The binder covers a mostly helical surface of a tetratricopeptide repeat-containing protein from Bradyrhizobium, where charged side chains mingle with hydrophobic ones. The binder is a nanobody, with binding loops CDR1, CDR2 and CDR3.

Target: MTSTNLKTRDTETVTNIEKDLVAARRDGRFEDALHHLDEIFVFHKHTESALIRARCAVLLAAPELQEAA

Starting nanobody: QVQLQESGGGLVQAGGSLRLSCAASERLSGFNRFGWFRQAPGREREFLAQILWRYGFTYYAESVKDRTTISRDNAKNTVYLEMNNLNADDTGIYFCAARRISSTELFGGFDYWGQGTQVTVSS

Backbone model:
């Protein structure tokens, strides 16, 4: 059975970045949150998955970004 | 204030390999991504590779991805570039770059640059 998950690694990476972003916002670590948004931006730019790209776009458009800027 | 120092350049024969190092004057954990660029005489600076420090995600320029590796050594505060199967078109100055985000540069490119190291490929 070919259970090779070439896109699973990318999904796990985005999920881990999002977890770190949520934690940074919750903890008031806003500079860290900006770093994680930049990491999401890089992933949004390079991913070949339309689903992951849409997920990243939602995170980048969130109103919370305006406070950090 | 932040200094990046490339090393490992020099003369290399065609078909050979190079391994460049980039040492930072501050802890790399203060930056979220690192990259390598090069510039041949009379040409525009060319992106080669980047790495997301915390997650290890790497991205390569299509033209070099089959023979290039970017990596990091957290303990030595160093980023590396390995490139195999060199040819004359690989001759140029190779630059290390780092990204530290600020409120005025959200989603920007790289902010800090090394002085470069010359790589010359001869036959």
């Amino acid at each position: 059975m070919t259970s090779t998950n070439l896109k699973t690694r990318d999904t796990e990476t985005v999920t881990n970045i999002e977890k770190d972003l949520v934690a940074a916002r919750r903890d008031g670590r806003f500079e860290d949150a900006l770093h994680h948004l930049d990491e999401i931006f890089v992933f949004h730019k390079h991913t070949e998955s339309a689903l992951i790209r849409a997920r990243c776009a939602v995170l980048l458009a969130a109103p919370e970004l305006q406070e950090a800027a | 204030q932040v200094q990046l120092q490339e090393s490992g350049g020099g003369l290399v024969q065609a078909g050979g390999s190079l391994r460049l190092s980039c040492a930072a004057s501050e802890r790399l954990s203060g930056f979220n991504r690192f990259g390598w660029f090069r510039q041949a005489p009379g040409r525009e600076r060319e992106f080669l590779a980047q790495i997301l420090w915390r997650y290890g995600f790497t991205y390569y320029a299509e033209s070099v991805k089959d023979r290039t590796t970017i990596s990091r050594d957290n303990a030595k505060n160093t980023v590396y570039l390995e490139m195999n199967n060199l040819n004359a078109d690989d001759t140029g100055i190779y630059f290390c770059a780092a990204r530290r985000i600020s409120s005025t540069e959200l989603f920007g490119g790289f902010d800090y640059w090394g002085q470069g190291t010359q790589v010359t490929v001869s036959s």

All structures and effects here come from computational prediction, not measurement. Numbering is sequential along each chain, not by an antibody scheme. Each step mutates the parent sequence, the best nanobody so far, and is compared with it.

Problem: Does Ser103Pro, in CDR3, strengthen or weaken the predicted complex?

Solution: It does neither. Serine has no steady contact, while proline rests against the target's Leu34. The added contact apparently counts for little, and the parent stays.

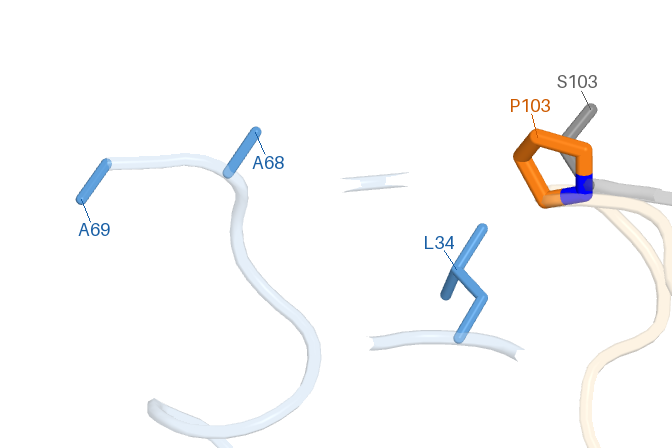
Ser103Pro near the target's Leu34, Ala68 and Ala69, with the old side chain gray, the new one orange and target residues blue. Throughout, dashed lines are the polar contacts of just the one model drawn; some don't hold up in repeat predictions, and the text doesn't count them.

Problem: What is the predicted effect of Arg33Ala, in CDR1, on binding?

Solution: Negative. Arginine forms a salt bridge with the target's Asp38 and lies against Val42. Alanine lacks both charge and reach, which probably explains the loss, though the variant cannot be placed confidently. Arg33 stays.

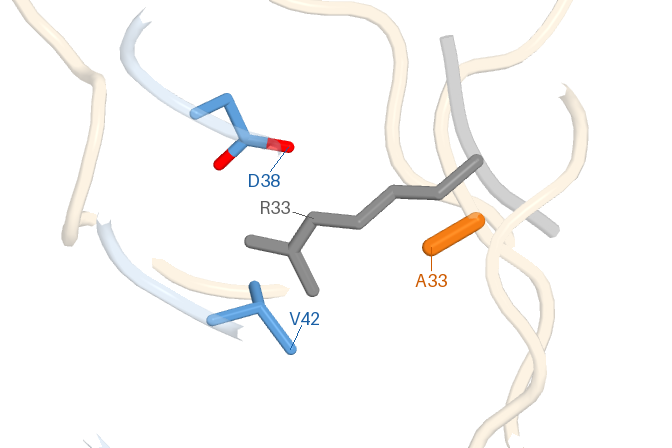
Arg33Ala with the target's Asp38 and Val42.

Problem: Is any binding penalty expected from Phe107Met, in CDR3?

Solution: Yes, a penalty. Phenylalanine sits against the target's hydrophobic Leu37, Phe41 and Leu60. Methionine is also hydrophobic but more flexible, which may suit this patch less well. Its pose is unreliable, and the mutation is dropped.

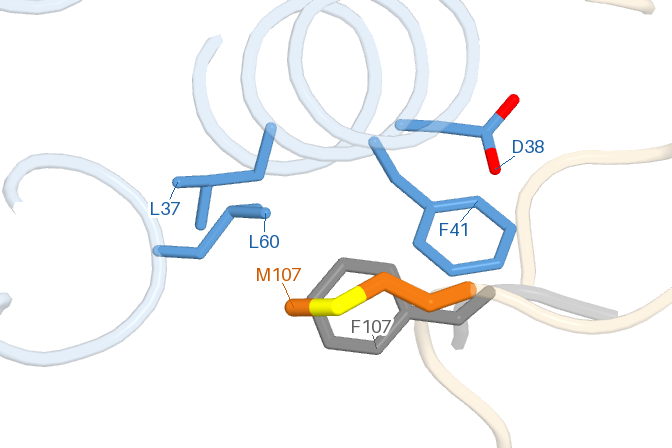
Phe107Met with the target's Leu37, Asp38, Phe41 and Leu60.

Problem: Does the CDR3 variant Arg99His gain or lose predicted affinity?

Solution: It loses affinity. Arg99 also forms a salt bridge with the target's Asp38, which the shorter, mostly uncharged histidine is unlikely to replace. No dependable pose emerges to confirm this. Arg99 stays.

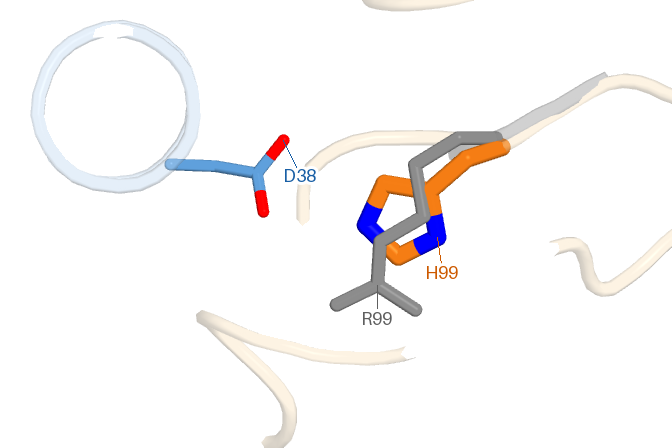
Arg99His, laid onto the parent's pose, with the target's Asp38.

Problem: Is Tyr59Lys, in CDR2, predicted to be favourable for binding?

Solution: No, unfavourable. Tyrosine lies against the target's His46, and a flexible, charged chain may be a poor substitute for its flat ring. The variant's placement is uncertain, and Tyr59 stays.

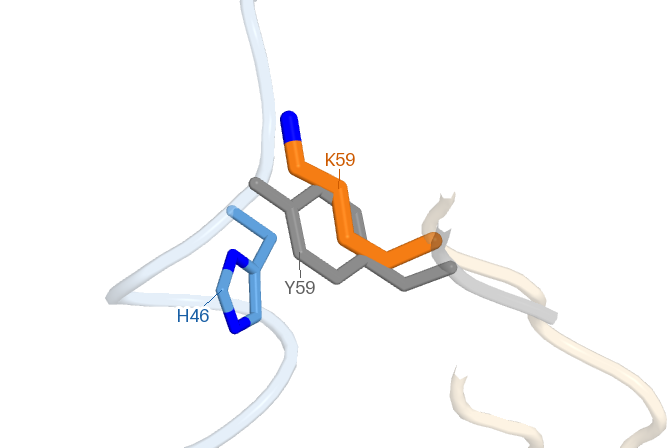
Tyr59Lys with the target's His46.

Problem: What does Leu106Met, in CDR3, do to modelled affinity?

Solution: It leaves it about the same. Leucine only grazes the target's Leu34, whereas methionine settles against Leu34 and Leu37. Meanwhile, the binder's Asn32 loses its packing against the target's His35, so gain and loss may cancel. The parent stays.

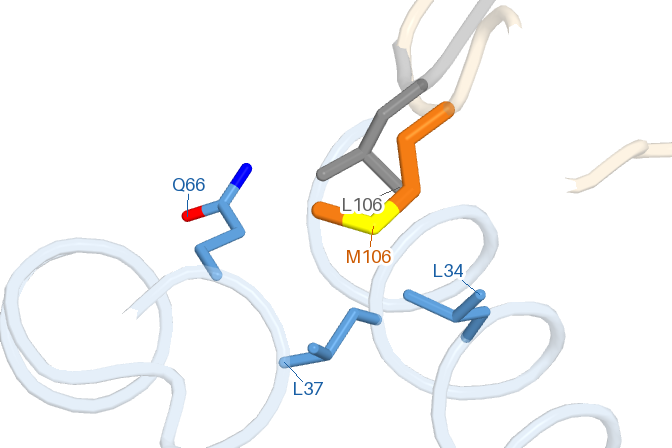
Leu106Met with the target's Leu34, Leu37 and Gln66.

Problem: Does Arg33Trp strengthen or weaken the modelled complex?

Solution: It weakens it. Tryptophan offers bulk but no charge to pair with the target's Asp38. Although the pose is uncertain, this result and the alanine one suggest that size cannot replace the salt bridge. Arg33 stays.

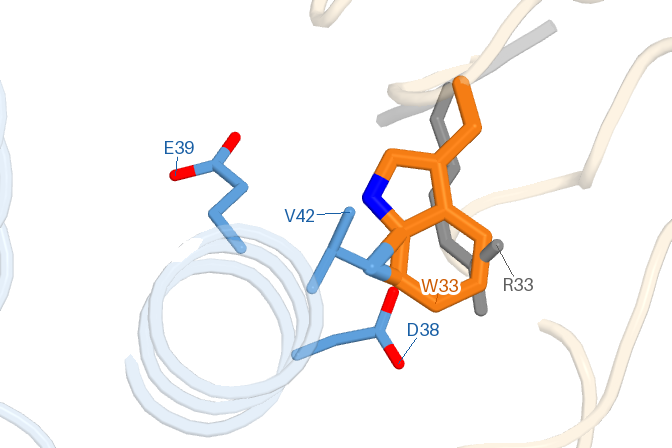
Arg33Trp with the target's Asp38, Glu39 and Val42.

Problem: How is Tyr59Arg expected to affect binding?

Solution: Negatively. Like lysine, arginine replaces the ring against the target's His46 with a long cationic chain and yields no trustworthy pose. Losing the ring or adding the charge could be responsible. Tyr59 stays.

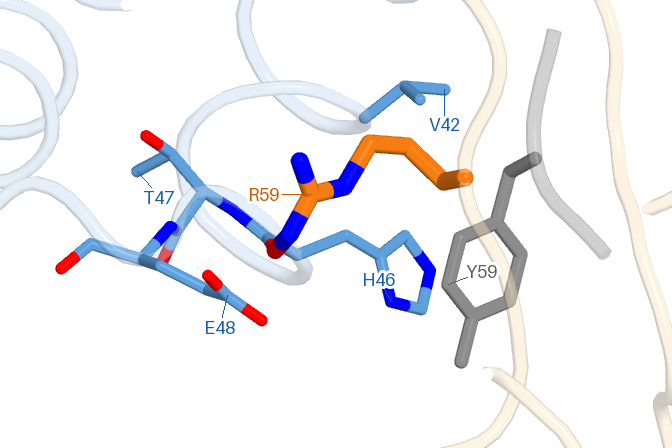
Tyr59Arg with the target's Val42, His46, Thr47 and Glu48.

Problem: Is there any predicted binding penalty from Asn32Gln, in CDR1?

Solution: Yes, there is. Asparagine hydrogen-bonds to the target's Asp38 and the backbone of His35, and nestles against His35 and Glu39. Glutamine's extra methylene may push the amide out of position, though its pose is too uncertain to tell. Asn32 stays.

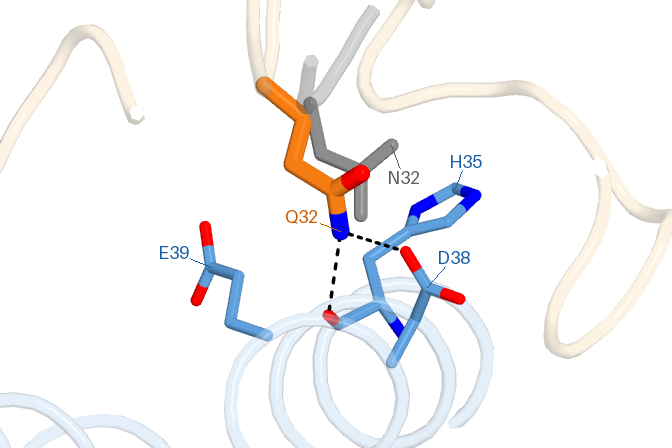
Asn32Gln with the target's His35, Asp38 and Glu39.

Problem: Does the Asn32Asp variant gain or lose modelled affinity?

Solution: It loses affinity. Aspartate keeps asparagine's size but would swap a hydrogen-bond donor for a negative charge beside the target's Asp38 and Glu39. Repulsion is plausible, although no reliable pose shows it. Asn32 stays.

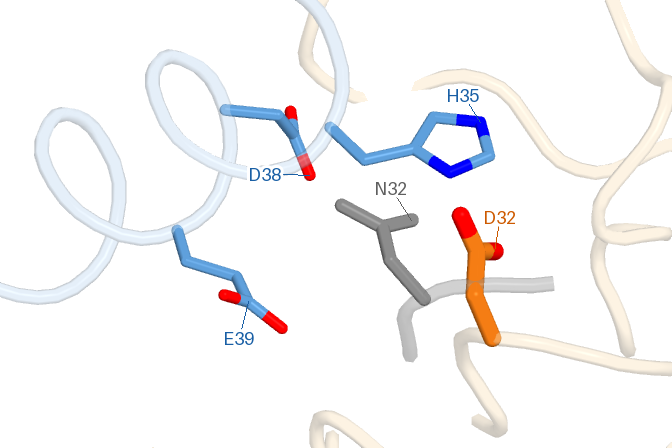
Asn32Asp with the target's His35, Asp38 and Glu39.

Problem: Is Gln50Phe, in CDR2, a favourable change for predicted binding?

Solution: It is neutral. A hydrogen bond to the target's His46 gives way to packing against Val42 and His46, and the nanobody shifts. Its Phe57 reaches His46 and its Phe107 backbone hydrogen-bonds to Asp38, but its Leu52 leaves Glu39 and Val42, and its Ile101 leaves Leu34. The exchange seems even, and the parent stays.

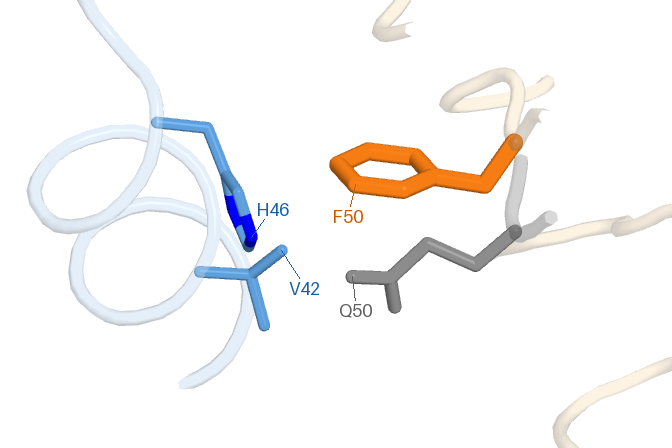
Gln50Phe with the target's Val42 and His46.

Problem: What does Tyr55Phe, in CDR2, do to predicted affinity?

Solution: It raises it greatly. Tyrosine contacts the target's Asn16, Ile17 and Glu39 and hydrogen-bonds to Asp20 and His36. Phenylalanine gives up those bonds and lies against Thr13 and Ile17.

Nearby, the binder's Arg54 gains a salt bridge with the target's Glu39, its Phe57 reaches Arg9, and its Leu52 trades Glu39 for Phe43. The binder's Ile101 loses contact with Leu34. Removing the hydroxyl may free the loop to seat better. Tyr55Phe enters the parent sequence.

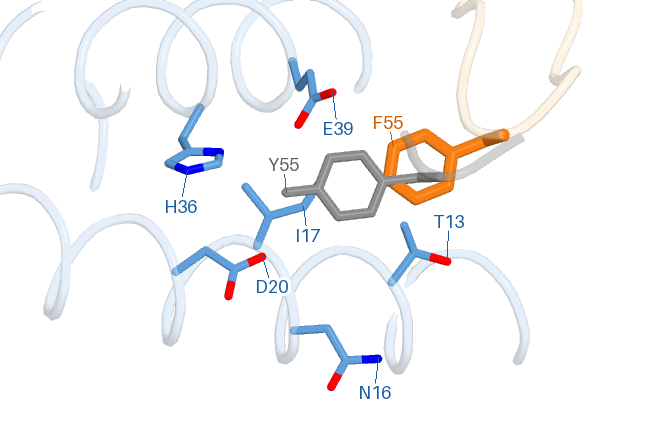
Tyr55Phe with the target's Thr13, Asn16, Ile17, Asp20, His36 and Glu39.

Problem: Does Phe57Tyr, in CDR2, strengthen or weaken the computed complex?

Solution: It weakens it greatly. Phenylalanine rests on the target's Arg9, Thr13 and Phe43. Tyrosine loses Arg9, keeps the others, and gains hydrogen bonds to Asp10 and Thr13, while the binder's Arg54 gains one to His36. These contacts do not readily explain the loss, though stripping water from a hydroxyl can cost more than its bonds repay. Phe57 stays.

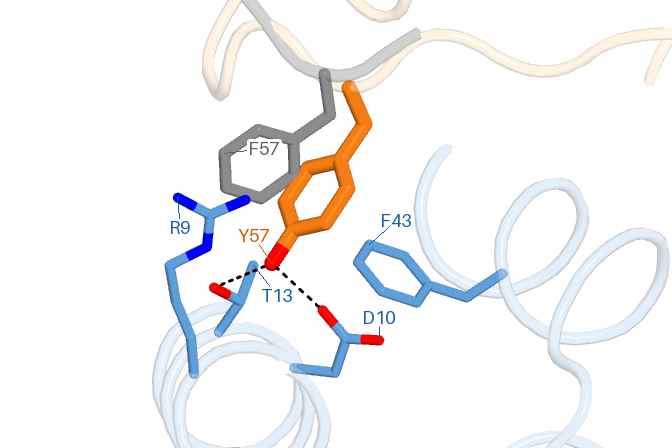
Phe57Tyr with the target's Arg9, Asp10, Thr13 and Phe43.

Problem: What is the computed effect of Phe107Pro on binding?

Solution: Positive. In this parent, phenylalanine touches the target's Leu37, Asp38, Phe41 and Leu60. Proline keeps Leu37 and Phe41, leaves the others and reaches Leu65. Its compact ring restricts the backbone and may steady CDR3 against the patch, as flexible methionine could not. Phe107Pro joins Tyr55Phe in the parent sequence.

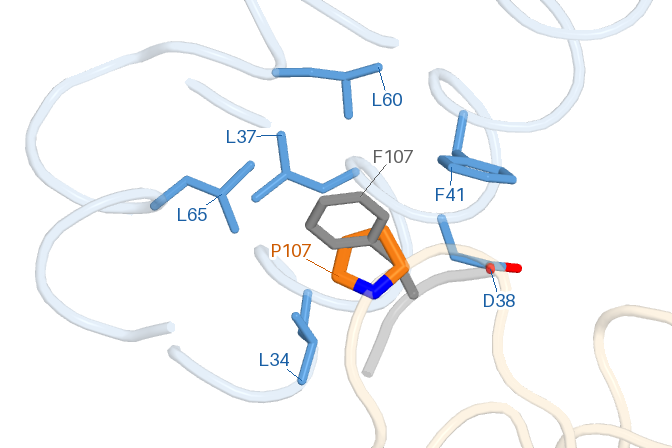
Phe107Pro with the target's Leu34, Leu37, Asp38, Phe41, Leu60 and Leu65.

Problem: With Pro107 in place, is any binding penalty predicted from Phe57Tyr?

Solution: Yes, a penalty. Tyrosine now keeps phenylalanine's contacts and adds hydrogen bonds to the target's Arg9, Asp10 and Thr13, but the binder's Leu52 comes away from Val42. In both parents, the hydroxyl seems to cost more than it earns. Phe57 stays.

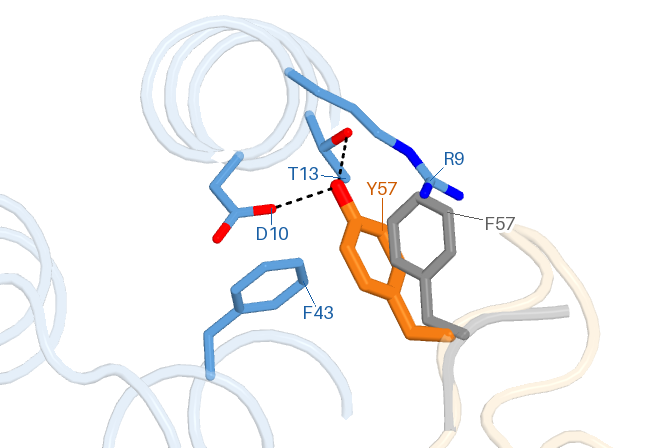
Phe57Tyr in the Pro107 background, with the target's Arg9, Asp10, Thr13 and Phe43.

Problem: Is the Arg99Trp variant expected to gain or lose affinity?

Solution: It loses a great deal. Tryptophan still touches the target's Asp38 but forms no salt bridge. The binder's Asn32 also loses its hydrogen bond to Asp38, and its Pro107 leaves Phe41. New packing by the binder's Arg33 on Asp38 and Ile101 on Glu31 does not compensate. As with histidine, the missing charge is the likely cause. Arg99 stays.

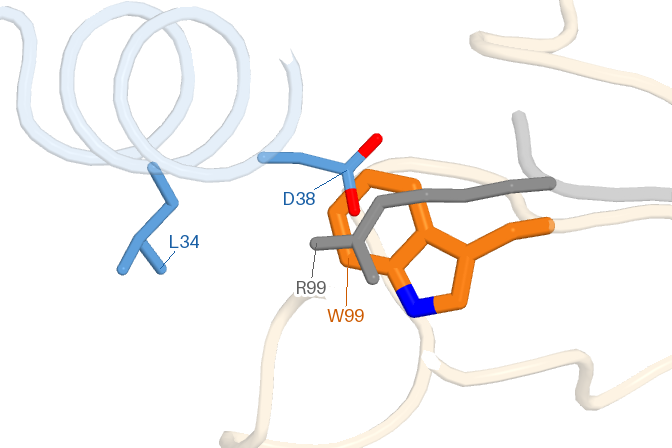
Arg99Trp with the target's Leu34 and Asp38.

Problem: Is Ser102Thr, in CDR3, expected to be favourable for binding?

Solution: It is neither favourable nor harmful. Both side chains merely brush the target's Glu31, so the added methyl group probably has little to act on. The parent stays.

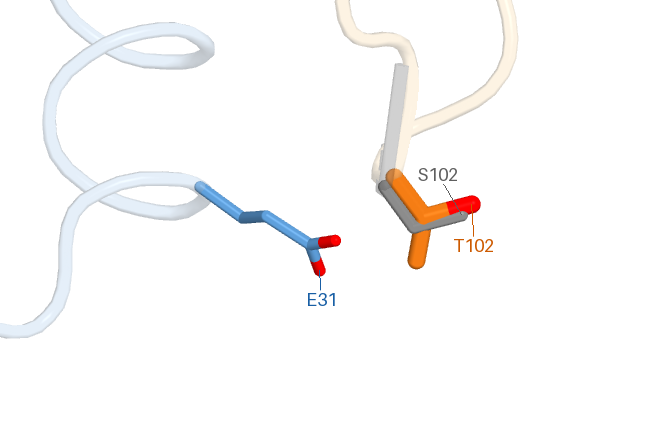
Ser102Thr with the target's Glu31.

Problem: What does Arg33Gly do to computed affinity?

Solution: It reduces it sharply. Glycine leaves no side chain to meet the target's Asp38 or Val42 and may also loosen CDR1, though no convincing pose is found. Like alanine and tryptophan, it lacks arginine's charge. Arg33 stays.

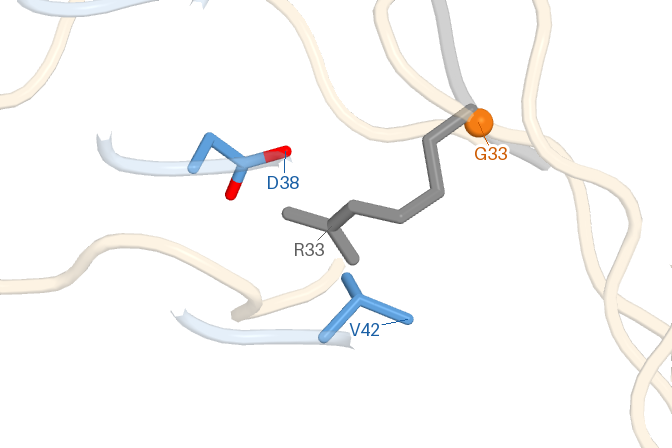
Arg33Gly with the target's Asp38 and Val42.

The best design overall carries Tyr55Phe and Phe107Pro. It is predicted to bind far better than the starting nanobody, with a confidently modelled interface.

Final nanobody: QVQLQESGGGLVQAGGSLRLSCAASERLSGFNRFGWFRQAPGREREFLAQILWRFGFTYYAESVKDRTTISRDNAKNTVYLEMNNLNADDTGIYFCAARRISSTELPGGFDYWGQGTQVTVSS

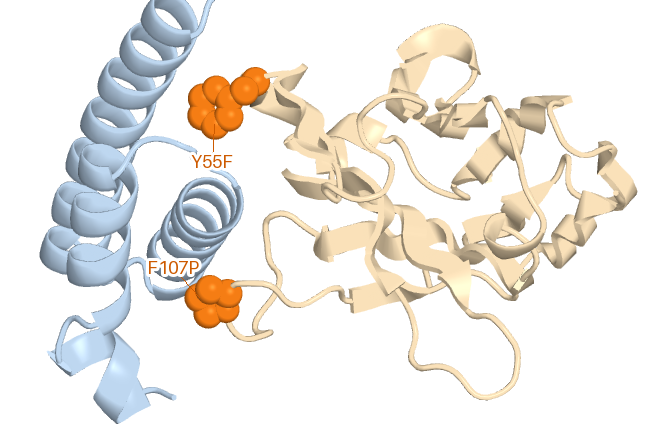
The whole final complex, with the target pale blue, the binder pale orange and the side chains that differ from the start as orange spheres.

The predictions favor a binder that surrounds the target's Asp38 with complementary partners: arginines at 33 and 99 for salt bridges, and asparagine at 32 for a hydrogen bond. The binder's Arg54 supplies another positive charge against the target's Glu39.

Around these, they favor well-fitted packing. Phenylalanines at binder positions 55 and 57 cover the target's Arg9, Thr13, Ile17 and Phe43, Tyr59 lies against His46, and a compact proline at 107 meets Leu37, Phe41 and Leu65. Binder positions 50, 102, 103 and 106 tolerate the substitutions tried, without benefit.

The predictions argue against removing the charge at 33 or 99, a longer or acidic side chain at 32, a cationic chain at 59, methionine at 107, and a hydroxyl on the ring at 55 or 57, even when it adds hydrogen bonds.